# Substitutions in a minibinder against a DUF4783 domain-containing protein

A phenylalanine on a β-strand of the target, a DUF4783 domain-containing protein from Bacteroidota, lies beneath the first helix of a 64-residue minibinder. Around it are a second exposed aromatic ring, a stretch of small residues and several charged side chains. Nothing here has been tested at the bench: the structures and all changes in binding are computed predictions.

Target sequence: MAGPFEDVVAALKKGDVTALSKQLDKTVEINIGGRSNSYSKAQADIILKDFFEKNQVKSFELIHQGEAGGGSRFGVGKLVTSGGEFRLSFFLQKKGDVLVLNELRFESK

Starting binder sequence: SEERRRLIQALAKRYFRLVSGPVSLEEFRRFIRSEARRVGKAMFREAVRGFEPDVRELILRLMQ

Co-folded model of the target and the binder:
Amino acid sequence: MAGPFEDVVAALKKGDVTALSKQLDKTVEINIGGRSNSYSKAQADIILKDFFEKNQVKSFELIHQGEAGGGSRFGVGKLVTSGGEFRLSFFLQKKGDVLVLNELRFESK
Amino acid sequence: SEERRRLIQALAKRYFRLVSGPVSLEEFRRFIRSEARRVGKAMFREAVRGFEPDVRELILRLMQ
Repeated sequence: MAGPFEDVVAALKKGDVTALSKQLDKTVEINIGGRSNSYSKAQADIILKDFFEKNQVKSFELIHQGEAGGGSRFGVGKLVTSGGEFRLSFFLQKKGDVLVLNELRFESK
Repeated sequence: SEERRRLIQALAKRYFRLVSGPVSLEEFRRFIRSEARRVGKAMFREAVRGFEPDVRELILRLMQ
């Protein structure tokens, strides 16, 4: 059975913000171009929809993934979009029995 | 405990930022030493016990 990490990767490959937003924590840090802000889940959905509207996904390749501790998982990948290439890093934190996505970083090439 | 849980979460997040780029190795070392001093080495070692072996080894080496 695919879990939250695999669901995030699948959503990124498709640019499916609705699917991606289902994985979001109540509070999410999003860093785009070096500017970092903390958002509610609802605000993050808006930010991500705007981003992927302007940067339509062509491909996403997961380059590195791991676990750090406490059940957390993270990924680093290459996101190729209509607006350019990004190095995308994301972090899922374990809260109880669930993993929730609470940090995304988009760094342009 | 609550403090141990928060320490585990903070360590995991900081390690993520180390491997994803924003945090340097020296900043990570400072963070590790600061937290070990704050909570004591015994509690710190217990908090990292459940980390992946390679990550745990790195953290404990940097605590030194």

The phenylalanine is target F74, and in the starting design it meets binder Y15, F16 and V19. From the same helix, binder K13 and R17 form salt bridges with target glutamates, while binder loops reach target R105 and the E67–G69 stretch. All substitutions are in the binder. Each mutant is made from, and compared with, the current lead, meaning the best design up to that point.

## 1. F16Q

With F16Q, predicted binding is much weaker than for the starting design. Binder F16, in helix 1, rests against target F74, S89, F90, F91 and E103, whereas the glutamine mutant cannot be placed on the target with confidence. A polar amide is probably a poor replacement for a hydrophobic ring on this largely aromatic surface. The starting design remains the current lead.

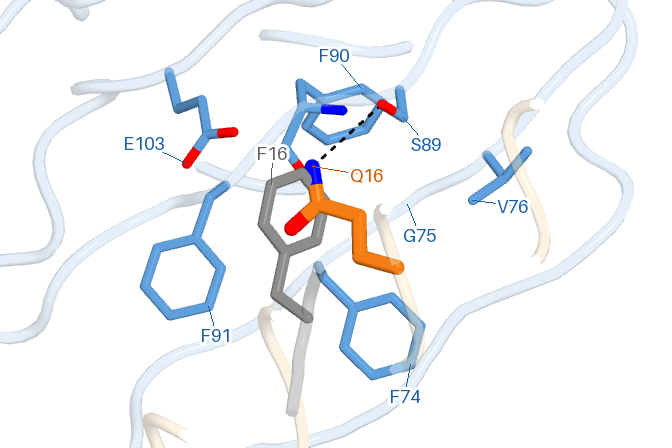
F16Q near target F74, S89, F90, F91 and E103, with the old side chain in gray, the new one in orange and target residues in blue. Here and below, any dashes link polar atoms that lie close in one sampled model; the discussion ignores those that don't recur across predictions.

## 2. P22E

P22E leaves predicted affinity about the same. The binder's loop proline lies against target R105. Glutamate forms a salt bridge with that arginine but also brings its negative charge close to target E103, so attraction and repulsion may roughly cancel. The substitution is not kept.

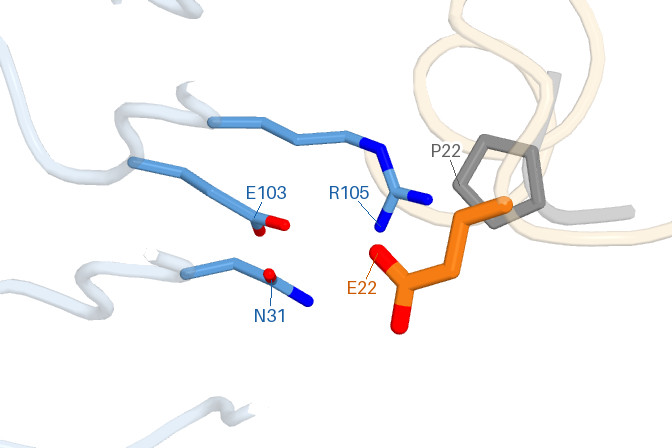
P22E beside target N31, E103 and R105.

## 3. S20N

For S20N, predicted binding is essentially unchanged. Binder S20, in helix 1, has a backbone hydrogen bond with target R87; asparagine instead contacts target S89 and has a backbone hydrogen bond with target R105. Elsewhere, binder K13 loses its salt bridge to target E103, and binder F51 loses contact with target A68. This looks like an exchange of interactions with no net benefit, and the current lead retains serine.

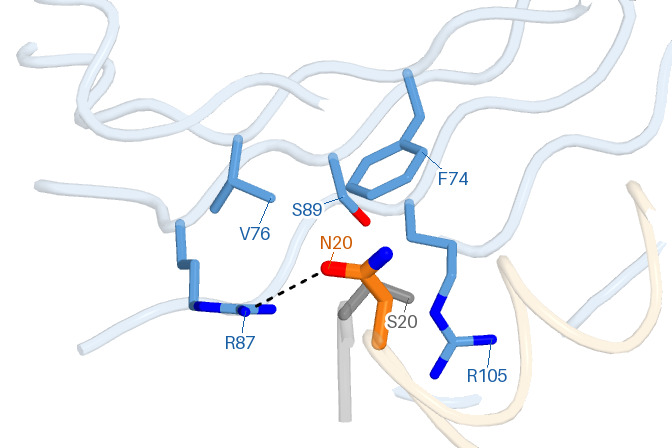
S20N with target R87, S89 and R105.

## 4. F16P

The F16P mutant has much lower predicted affinity. The binder ring that covered the surface around target F74 and F91 is gone, and no reliable bound arrangement emerges. Proline has little reach and lacks the backbone NH needed for helical hydrogen bonding, so it may both vacate the site and distort helix 1. The mutant is set aside.

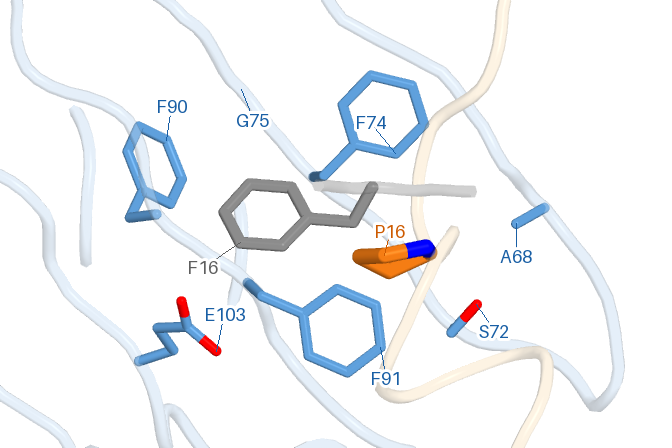
F16P laid onto the earlier design's pose, near target F74, F90, F91 and E103.

## 5. K13Y/Y15M

Predicted binding is much weaker when K13Y and Y15M are made together. In helix 1 of the current lead, K13 lies along target F91, hydrogen-bonds to target N102 and pairs with target E103, while binder Y15 contacts target A68 and F74. The mutant's position on the target is too uncertain to assign new contacts. Loss of the positive charge, loss of the ring at position 15, or both could be responsible. Neither substitution is kept.

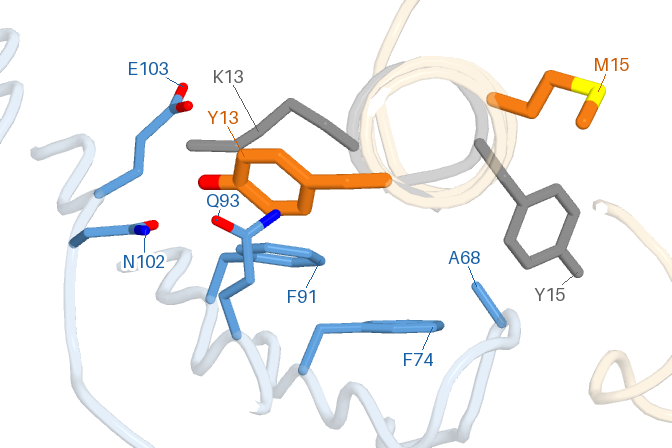
K13Y/Y15M laid onto the earlier design's pose, with target A68, F74, F91, N102 and E103.

## 6. S20A/P22S

S20A/P22S gives higher predicted affinity. Binder A20 preserves the backbone hydrogen bond with target R87, and in the adjoining loop S22 only grazes target R105, where proline had rested. These contacts do not explain the gain. Alanine's preference for helices or a more flexible loop might contribute, but the two effects are not separated. The double mutant becomes the current lead.

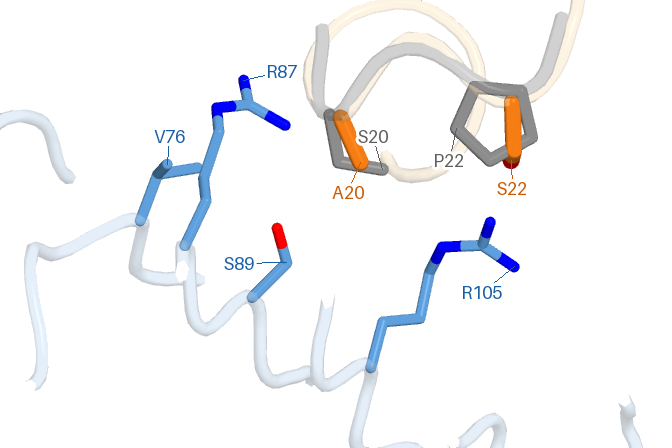
S20A/P22S near target V76, R87, S89 and R105.

## 7. V19L/E52Y

V19L/E52Y gives much lower predicted affinity. Beforehand, binder V19 in helix 1 touches target F74, and binder loop residue E52 sits against the similarly charged target E67. The mutant yields no dependable model of the complex. Both new side chains are larger and either might crowd the interface, although the pair does not reveal which matters. The current lead is unchanged.

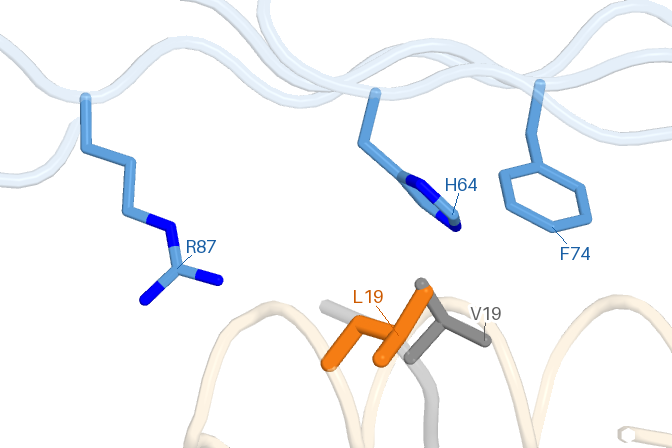
V19L beside target H64, F74 and R87.

## 8. E52P

With E52P, predicted binding is much stronger. Proline maintains the binder loop's contact with target E67 without placing one carboxylate next to another. Relief of that repulsion is a plausible cause, and proline may also hold the loop in a suitable shape. Tyrosine removed the charge too, in the unfavorable V19L/E52Y pair, so it cannot be assumed that any neutral residue would serve. E52P is carried forward.

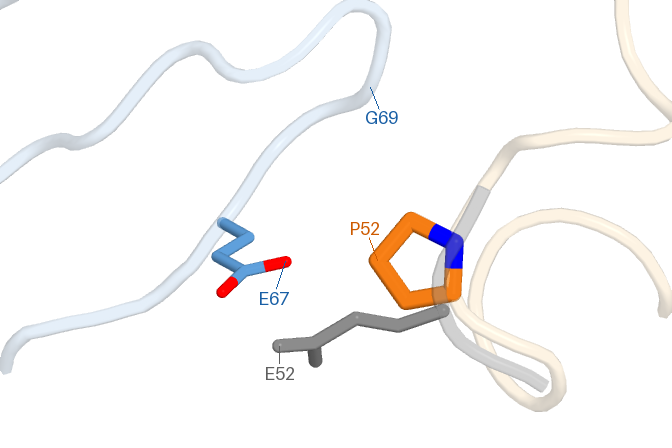
E52P next to target E67 and G69.

## 9. F51R

Predicted affinity is far lower for F51R. Binder loop residue F51 lies over target A68 and G69, whose small size lets a flat ring approach the main chain. Arginine replaces this packing with a hydrogen bond to the backbone of target A68, while binder Q9 loses its packing against target Q93 and binder P52 parts from target E67. The polar bond apparently cannot make up for the lost packing, and F51 stays.

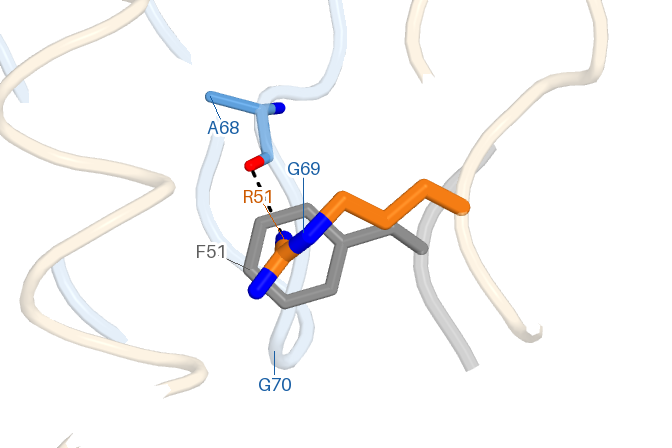
F51R with target A68, G69 and G70.

## 10. F16M/R45L

The F16M/R45L mutant shows stronger predicted binding. Binder M16 reaches target F74, S89, F90, F91 and E103 as phenylalanine does, giving up only a contact with target R105 that F16 makes in the current lead. Binder position 45, in helix 3, has no persistent contact with the target as either arginine or leucine.

Other helix 1 contacts change as well. Binder I8 now meets target G69, binder Q9 hydrogen-bonds to target N102, and binder K13 settles against target E103. Binder A12 loses target A68 and G69, and binder Y15 also loses A68. A flexible hydrophobic side chain at position 16 may let the helix seat differently, but this mutant alone cannot assign the gain to either substitution. Both enter the current lead.

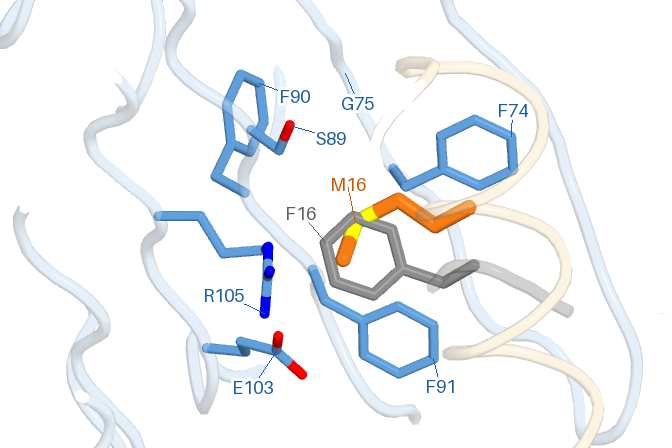
F16M among target F74, S89, F90, F91, E103 and R105.

## 11. F51A

F51A makes predicted binding weaker. Where the binder's ring covered target A68 and G69, alanine scarcely reaches G69. Binder A12 and Y15 regain contact with target A68, but binder I8 loses target G69. As with arginine, the result suggests that this loop position benefits from a broad nonpolar surface. The substitution is dropped.

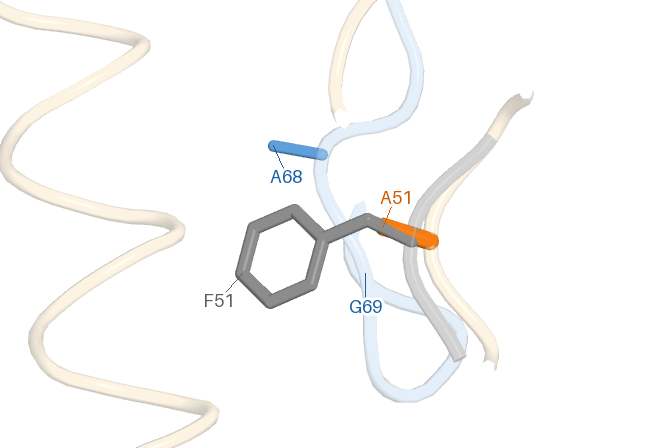
F51A beside target A68 and G69.

## 12. A12G

For A12G, predicted affinity is higher. Alanine in binder helix 1 rests on target F91, whereas glycine only brushes target A68 and F91. Binder P52 also loses a contact with target A68, so the contacts offer no clear explanation. Glycine usually destabilizes a helix, but removing the methyl group may help neighboring side chains fit the target. This mutant becomes the current lead.

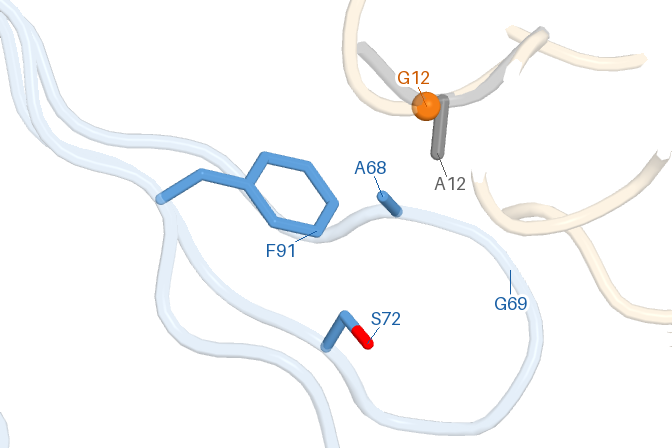
A12G near target A68, G69, S72 and F91.

## 13. M16F

Restoring phenylalanine with M16F gives weaker predicted binding. The ring contacts the same target residues as methionine and adds target R105, to which binder S22 now hydrogen-bonds. However, binder Q9 loses its hydrogen bond to target N102, binder R17 its packing against target R105, and binder A20 its contact with target V76.

This single substitution shows that the predictions prefer methionine, at least with G12 and L45 present. The likely reason is that its flexible chain fills the hydrophobic site while accommodating the rest of helix 1 better than a rigid ring. M16 is retained.

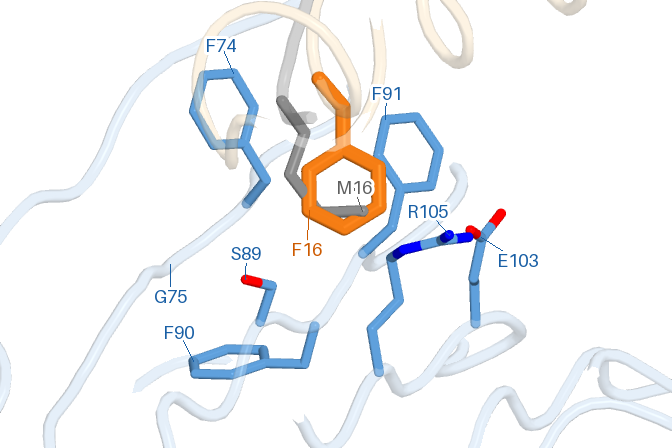
M16F with target F74, S89, F90, F91, E103 and R105.

## 14. R17L/F51S

Predicted affinity is much lower with R17L/F51S. In binder helix 1, leucine still touches target R105 and avoids arginine's like-charge approach to it, but forfeits the salt bridges to target E29 and E103. In the binder loop, serine makes no lasting contact where the ring covered target A68 and G69.

Binder Q9 and K13 both lose their hydrogen bonds to target N102. Q9 trades packing for a hydrogen bond at target Q93, and binder P52 comes against target A68 and G69. Other replacements of F51 are unfavorable on their own, so the cost of R17L remains uncertain. Neither substitution is adopted.

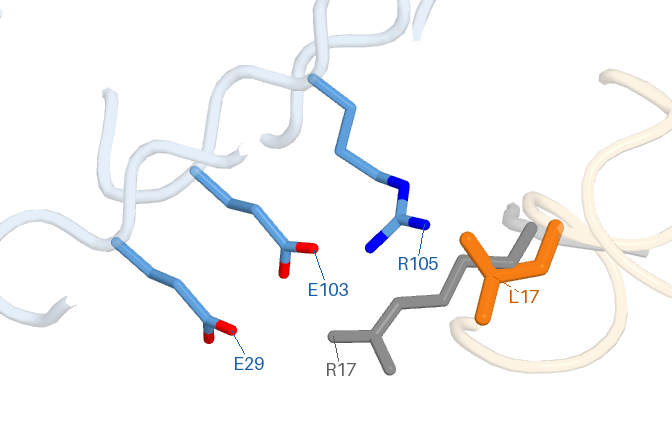
R17L near target E29, E103 and R105.

## 15. Q9Y

Q9Y lowers predicted affinity. Glutamine at this position in binder helix 1 both lies against target Q93 and hydrogen-bonds to target N102. Tyrosine keeps only the Q93 contact, while binder P52 gains contact with target A68. The amide seems better matched to these polar target residues than a bulky ring, and the current lead keeps Q9.

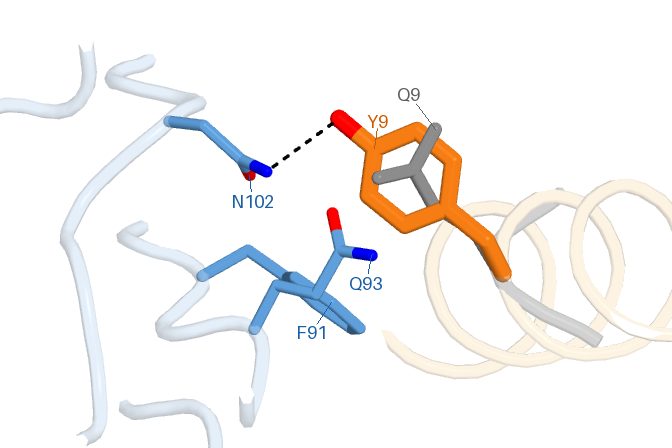
Q9Y beside target F91, Q93 and N102.

## 16. I8Y

In the I8Y mutant, predicted binding is much weaker. Isoleucine and tyrosine both contact target G69 from binder helix 1, so the contacts leave the loss unexplained. The longer, more polar side chain may fit poorly so close to the target backbone. I8 is retained.

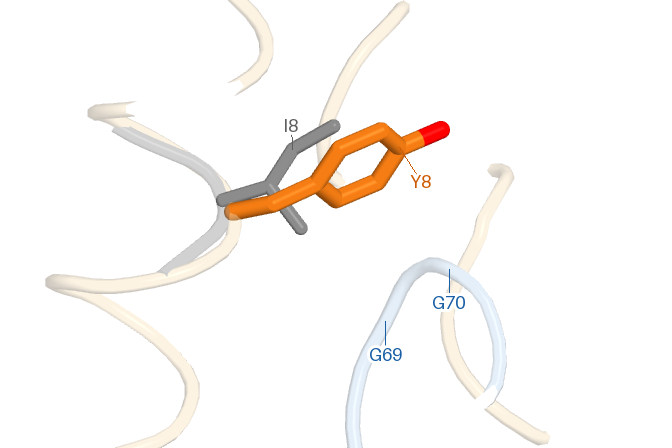
I8Y next to target G69 and G70.

## The resulting design

The best design overall is mutant 12, which carries A12G/F16M/S20A/P22S/R45L/E52P. Its predicted binding is much stronger than that of the starting design, and its interface is modelled with confidence.

Final binder sequence: SEERRRLIQALGKRYMRLVAGSVSLEEFRRFIRSEARRVGKAMFLEAVRGFPPDVRELILRLMQ

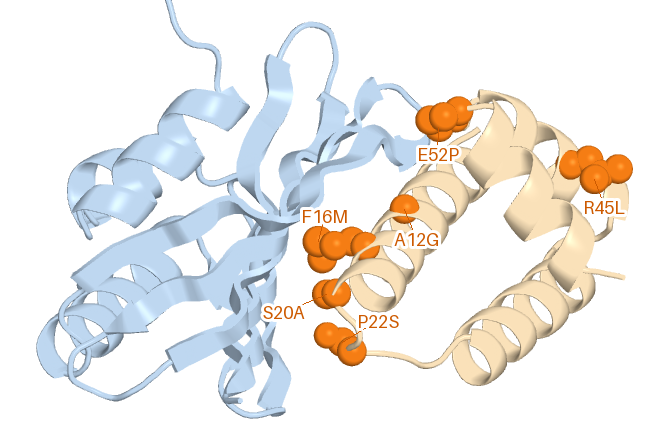
The whole final complex, with the target in pale blue, the binder in pale orange and the side chains that differ from the start as orange spheres.

## What this target wants from a binder

The predictions favor a helix laid across the target's strands, with a hydrophobic side chain at binder position 16 against target F74, F90 and F91. Methionine is preferred to phenylalanine in the final background, while glutamine and proline are strongly disfavored in the starting one. Binder Y15 and V19 add packing around target F74, although each is changed only as part of a pair. Along the same helix, glycine is favored over alanine at position 12, and isoleucine over tyrosine at position 8.

The favored design also matches the site's polar residues. Binder Q9 and K13 hydrogen-bond to target N102, and the positive charges of binder K13 and R17 pair with target E103, with R17 also reaching target E29. A single substitution supports the amide at position 9, whereas the case for the two basic residues rests on contacts and double mutants. Small residues at binder positions 20 and 22 are favored together, with A20 against target V76 and S22 hydrogen-bonded to target E107. Binder L45 has no demonstrated role of its own.

At the target's E67–G69 stretch, the predictions favor a phenylalanine ring at binder position 51 and an uncharged proline at 52. They argue against an acidic residue beside target E67, a small or charged residue at 51, tyrosine at 8 or 9, and a polar or helix-breaking residue at 16.